Edits to a nanobody against a Pantoea peptidase

The target is a peptidase from Pantoea, possibly just one domain of it: MLSASDYPDIGIVKGSLLTVDRSLPPQHGNIIITSVNDELVLRRLLLIPSPALQELSGNGELVPLMADFDLSVWGVVSYALTDLARLGFNHTPQE

The starting nanobody, numbered sequentially along the chain: DVQLQASGGGSVQAGGSLRLSCVASQNVSWFSSVGWYRQVPGSQRERVALIIGDYIHYAGSVEGRFTISRDNAKNSIYLQMNNLKPEDSAVYYCRASKSDSYWGQGTQVTVSS

All structures and binding effects here are computed rather than measured, so they may be mistaken.

Mutant 1 combines S32V in CDR1 with Y55W in CDR2. The binder's S32 rests against target P26 and V73 and hydrogen-bonds to the V73 backbone, while Y55 touches target L47 and I48 and bonds to the L47 backbone. With both edits in place, predicted binding is about the same as for the starting design, which stays. The binder shifts, V32 adds contact with target L71, and W55 moves onto S50 and P51. The new packing may simply offset the lost hydrogen bonds.

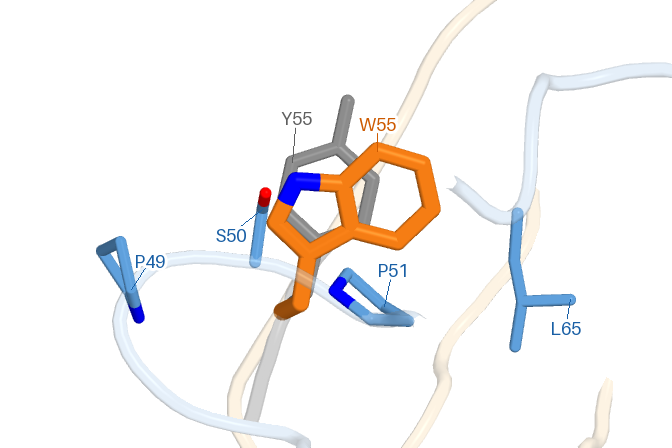
Y55W near target P49, S50, P51 and L65, with the old binder laid onto the new pose; the old side chain is gray, the new one orange and target residues blue. Here and below, any dashes link polar atoms that lie close in one sampled model; a bond that most other predictions lack is treated as absent in the text.

Mutant 2 is G53P, at a CDR2 glycine that only grazes target P25 and P26. This variant is predicted to be a weaker binder than the starting design and is dropped. It has no reliable modelled placement, so contacts can't explain the loss. Proline may forbid a backbone shape that glycine allows.

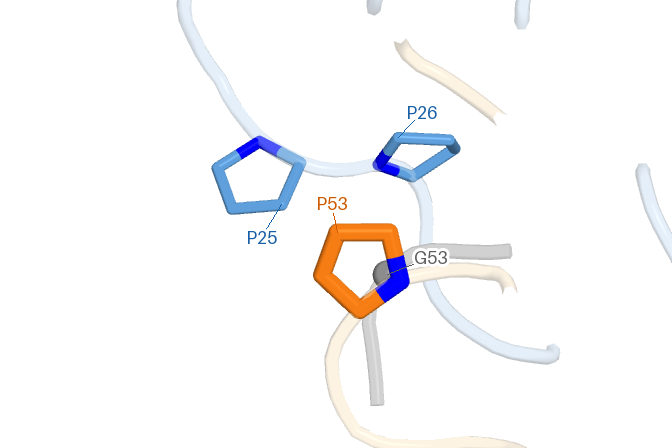
G53P beside target P25 and P26.

Mutant 3 carries S32P, I52L and R95T. S32 sits by target P26 and V73, I52 lies against P26, L47 and L71, and R95 in CDR3 forms a salt bridge with D70 and bonds to the L71 backbone. Against the starting design, this set likely loses on binding. No dependable pose emerges. Threonine cannot keep the salt bridge and proline constrains CDR1, but neither can be singled out.

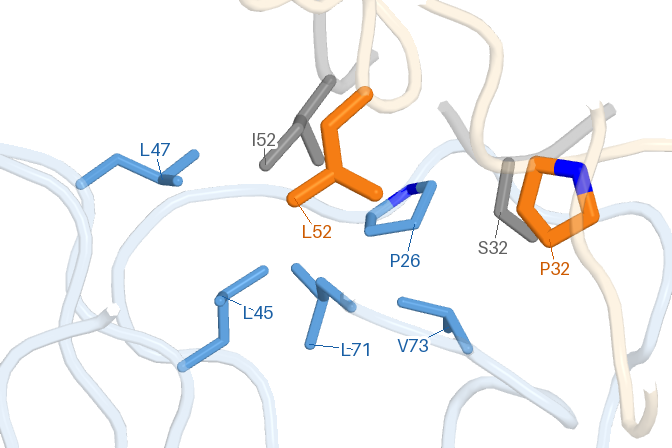
I52L and S32P with target P26, L45, L47, L71 and V73.

Mutant 4 makes S32D, Y55K and K98H. S32 and Y55 bond to the target backbone at V73 and L47 respectively, while K98 in CDR3 touches R22 and bonds to the backbone at R22 and V73. Here's what the edits are predicted to do: they lower affinity, so the starting design stays. The placement is again uncertain. Putting charges beside nonpolar residues could be costly, as could shortening the side chain at 98.

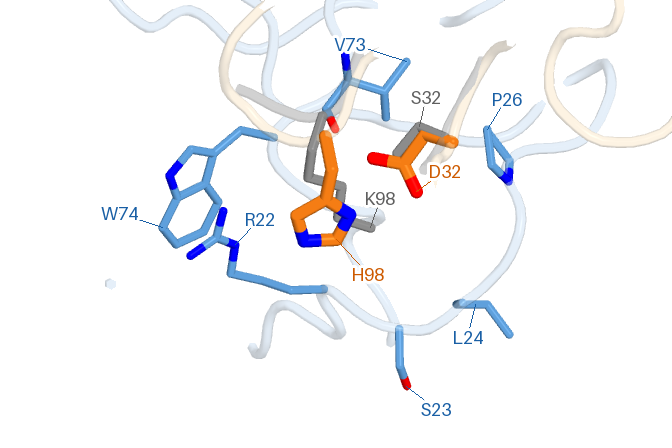
K98H and S32D near target R22, S23, L24, P26, V73 and W74, with the variant laid onto the earlier design's pose.

Mutant 5 pairs L50M with R95K. The binder's L50 just brushes target P51, and R95 holds D70 and the L71 backbone. With these edits, modelled binding stays level, and neither is kept. M50 finds no steady partner, while K95 retains the D70 salt bridge and binder S101 gains a hydrogen bond to D70. Either positive side chain appears able to serve this aspartate.

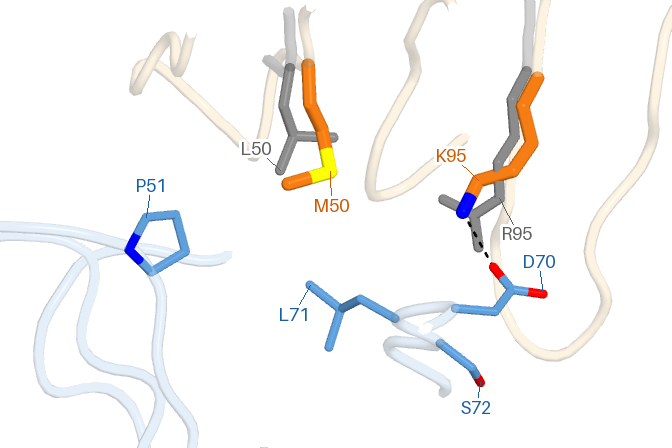
R95K and L50M with target P51, D70, L71 and S72.

Mutant 6 brings together I52M, R95K and S97K. I52 touches target P26, L47 and L71, R95 pairs with D70, and S97 bonds to the L71 backbone. The variant probably binds the target better, and it becomes the best design so far. In a shifted pose, M52 also reaches target F69, K95 keeps its salt bridge, and K97 lies along D70, L71 and S72 while forming its own salt bridge to D70. Added packing and charge pairing are plausible reasons, though the credit belongs to the set.

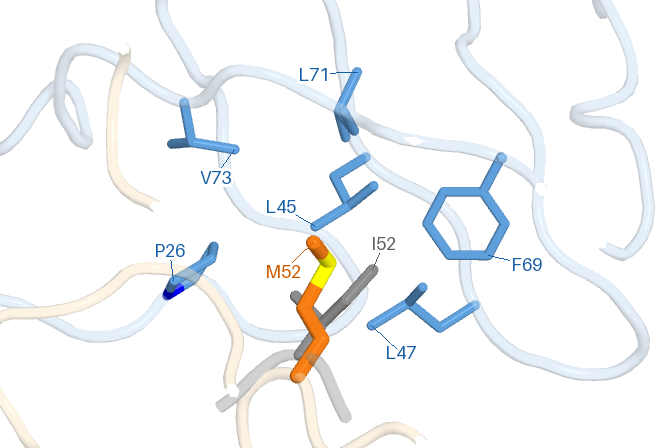
I52M among target P26, L45, L47, F69, L71 and V73.

Mutant 7 tries S32T, K95R and K97A. S32 contacts target P26 and V73, both lysines pair with D70, and K97 also lines L71 and S72. With these edits in place, binding is predicted to be far weaker than for the best design so far. There is no trustworthy pose to inspect. Alanine lacks both the reach and the charge of K97, making it a suspect, but the other edits may contribute.

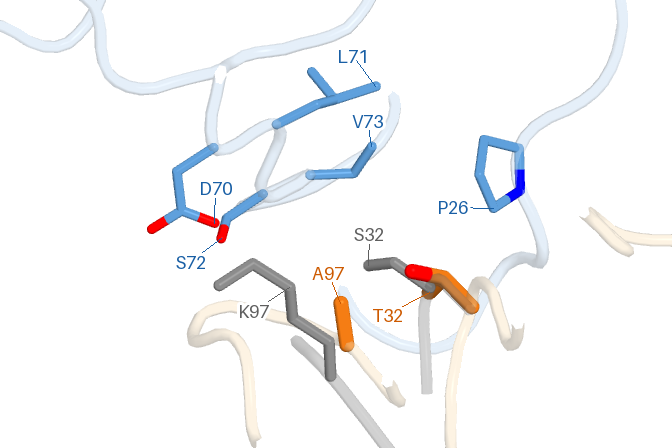
S32T and K97A with target P26, D70, L71, S72 and V73.

Mutant 8 combines Y55W and K98R. Y55 now lies against target L47, P51 and F69, and K98 bonds to the backbone at R22 and V73. This variant is a stronger predicted binder than the best design so far, and both edits carry forward. W55 covers target S50, P51 and A67, while R98 adds hydrogen bonds to the L24 and V73 backbone and leans on V73. Arginine's branched tip can donate to several backbone carbonyls at once, which may explain the gain. Y55W was also part of the tie in mutant 1, so its own share is unclear.

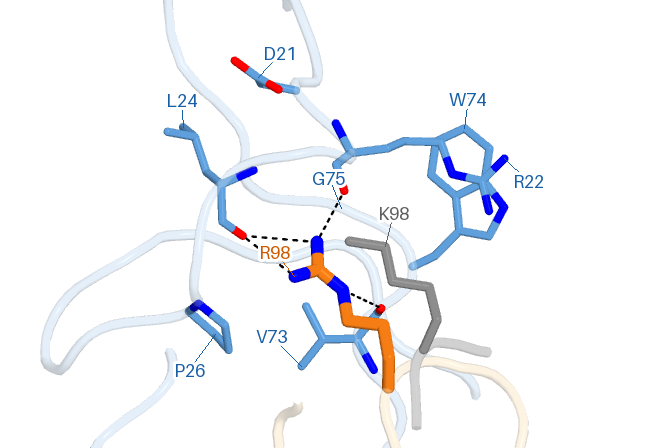
K98R with target D21, R22, L24, P26, V73, W74 and G75.

Mutant 9 is H57W, at a CDR2 residue that touches target A67. Against the best design so far, it likely ties on binding, so histidine stays. W57 still meets only A67, suggesting that the larger ring finds little extra to cover.

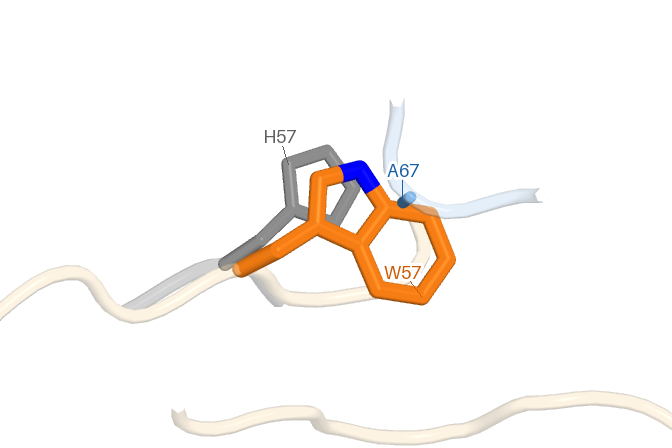
H57W beside target A67.

Mutant 10 is S29T, where CDR1 skims target P25 and P26. Here's the expected effect: it keeps affinity essentially unchanged, and serine stays. T29 is just as peripheral, so its added methyl group seems to have little to do.

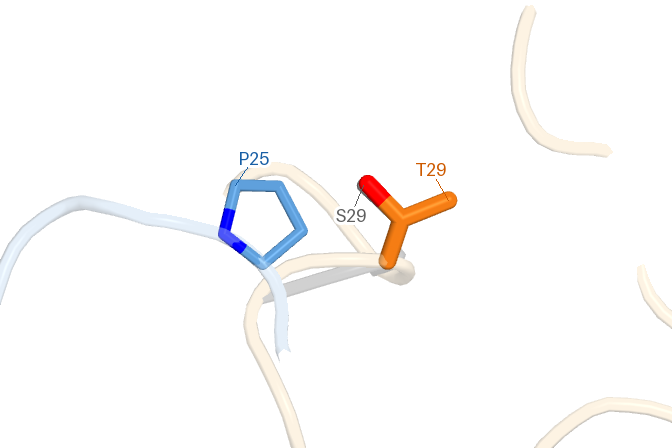
S29T near target P25.

Mutant 11 is H57Y, again at the residue next to target A67. With it in place, predicted binding holds level, and the edit is not kept. Y57 touches target F69 instead. Together with mutant 9, this suggests that the choice of ring matters little here.

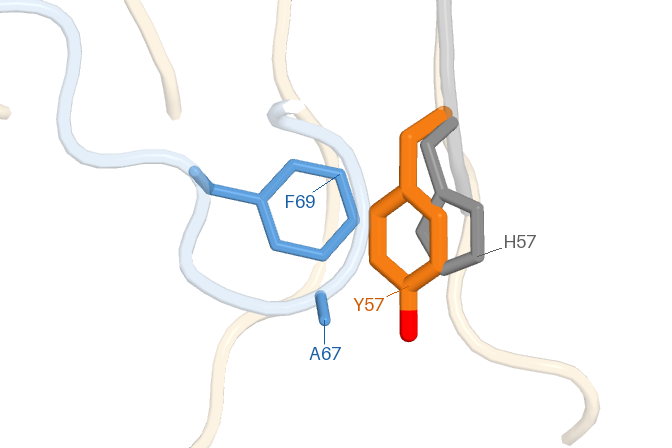
H57Y with target A67 and F69.

Mutant 12 is K97G, removing the side chain that runs along target D70, L71 and S72. The variant probably binds far worse and is discarded. It yields no convincing pose, but as a lone edit it shows that the prediction depends heavily on position 97. Lost packing, lost charge near D70 and a floppier CDR3 could all contribute.

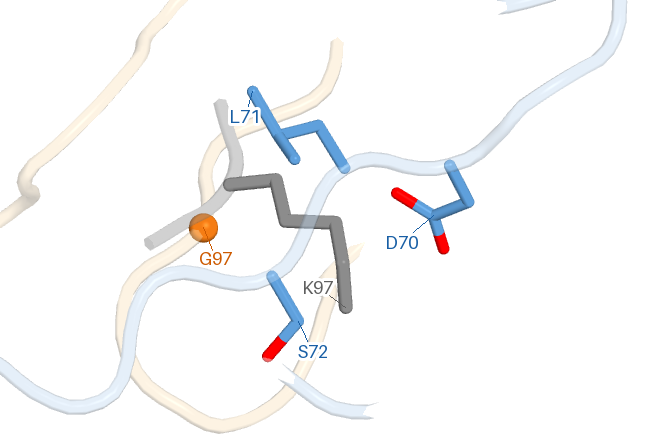
K97G with target D70, L71 and S72.

Mutant 13 carries S32R, L50I and S101M. S32 now touches target L71 and V73 and bonds to the L71 backbone, L50 meets A67, and S101 has no lasting contact. With these edits, modelled binding is much weaker than for the best design so far. The binder shifts: R32 bonds to the target backbone at R22, V73 and W74, I50 meets D70, and M101 meets L71, while binder W30 loses its hold on R22 and S23. Arginine may be too long and polar for position 32, though it isn't tested alone. New hydrogen bonds need not mean a better design.

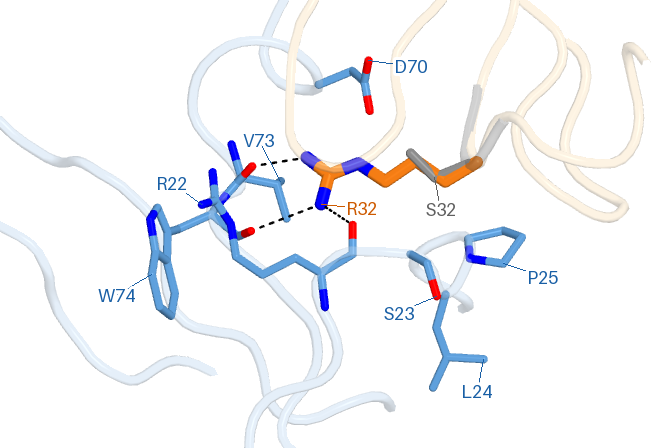
S32R near target R22, S23, L24, P25, D70, V73 and W74, with the old binder laid onto the new pose.

Mutant 14 makes S29G, W55Y and K95R. S29 lightly touches target P25 and P26, W55 covers S50, P51 and A67, and K95 pairs with D70. This variant is expected to be a weaker binder than the best design so far, which stands. G29 remains peripheral and R95 keeps the salt bridge, but Y55 no longer reaches A67. The smaller ring may be responsible, although so slight a contact change doesn't settle it.

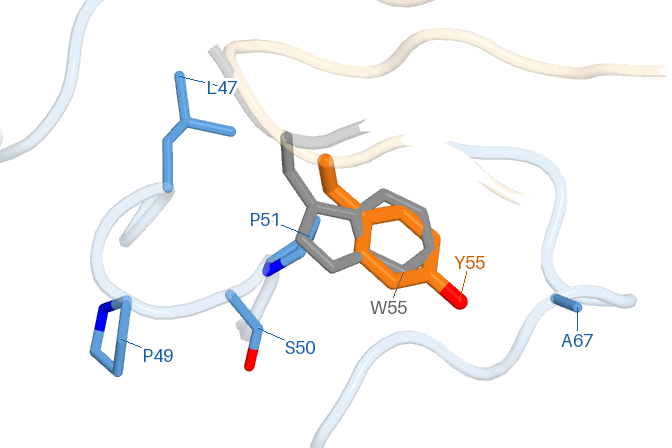
W55Y with target L47, P49, S50, P51 and A67.

Mutant 15 pairs W55S with K97F. W55 spans target S50, P51 and A67, and K97 follows D70 to S72. Against the best design so far, the pair likely loses on binding by a wide margin. The binder can't be placed with confidence. Serine gives up a broad packing surface and phenylalanine puts an uncharged ring beside D70, so either could be at fault.

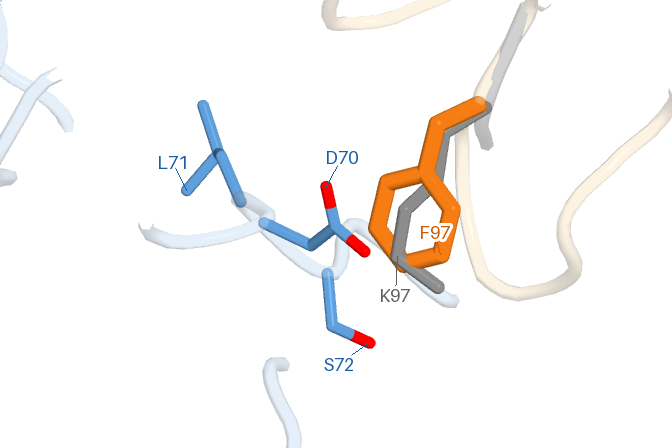
K97F with target D70, L71 and S72.

Mutant 16 is S32I, replacing the serine that touches target L71 and V73 and bonds to the L71 backbone. Here's what it does in the prediction: it raises affinity, and the edit is kept. I32 gives up the hydrogen bond but nestles against target P26, L45, L71 and V73, while binder M52 gains contact with L47 and S99 bonds to the V73 backbone. Isoleucine seems to fill this nonpolar hollow. Valine, part of the tie in mutant 1, did not reach L45.

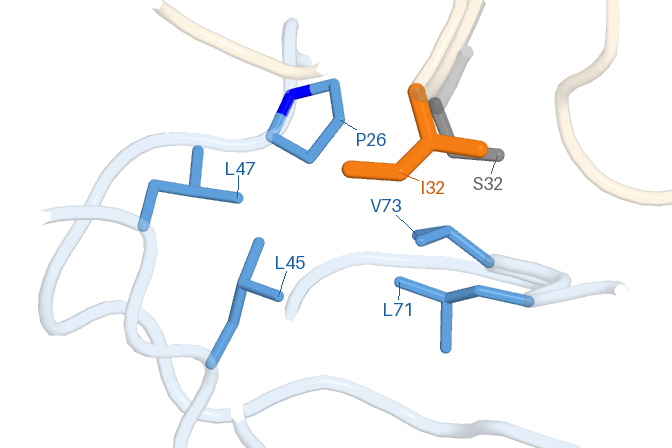
S32I among target P26, L45, L47, L71 and V73.

The best design overall is mutant 16, carrying S32I, I52M, Y55W, R95K, S97K and K98R. It is predicted to bind far better than the start, with moderate confidence in the modelled interface.

Its sequence is: DVQLQASGGGSVQAGGSLRLSCVASQNVSWFISVGWYRQVPGSQRERVALIMGDWIHYAGSVEGRFTISRDNAKNSIYLQMNNLKPEDSAVYYCKAKRSDSYWGQGTQVTVSS

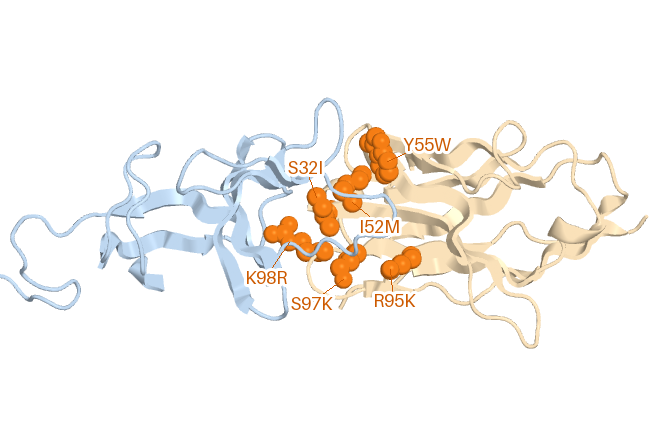
The final complex, with the target pale blue, the binder pale orange and side chains that differ from the start as orange spheres.

On this target, the predictions favor nonpolar packing supported by positive side chains in CDR3. Binder position 32 does best with isoleucine against target P26, L45, L71 and V73. Methionine at 52 extends that packing to L47 and P51, and tryptophan at 55 covers S50, P51 and A67. Target D70 is met by a positive residue at 95 and a lysine at 97, while arginine at 98 bonds to the backbone of R22, L24 and V73. The support for the choices at 52, 55, 95 and 98 comes only from combined edits.

The clearest things to avoid are glycine at 97 and proline at 53, each predicted to weaken binding on its own. Charged residues, proline or threonine at 32, lysine or serine at 55, and alanine or phenylalanine at 97 appear only in losing combinations, so they are suspect rather than individually ruled out. The lone edits tried at 29 and 57 make little predicted difference.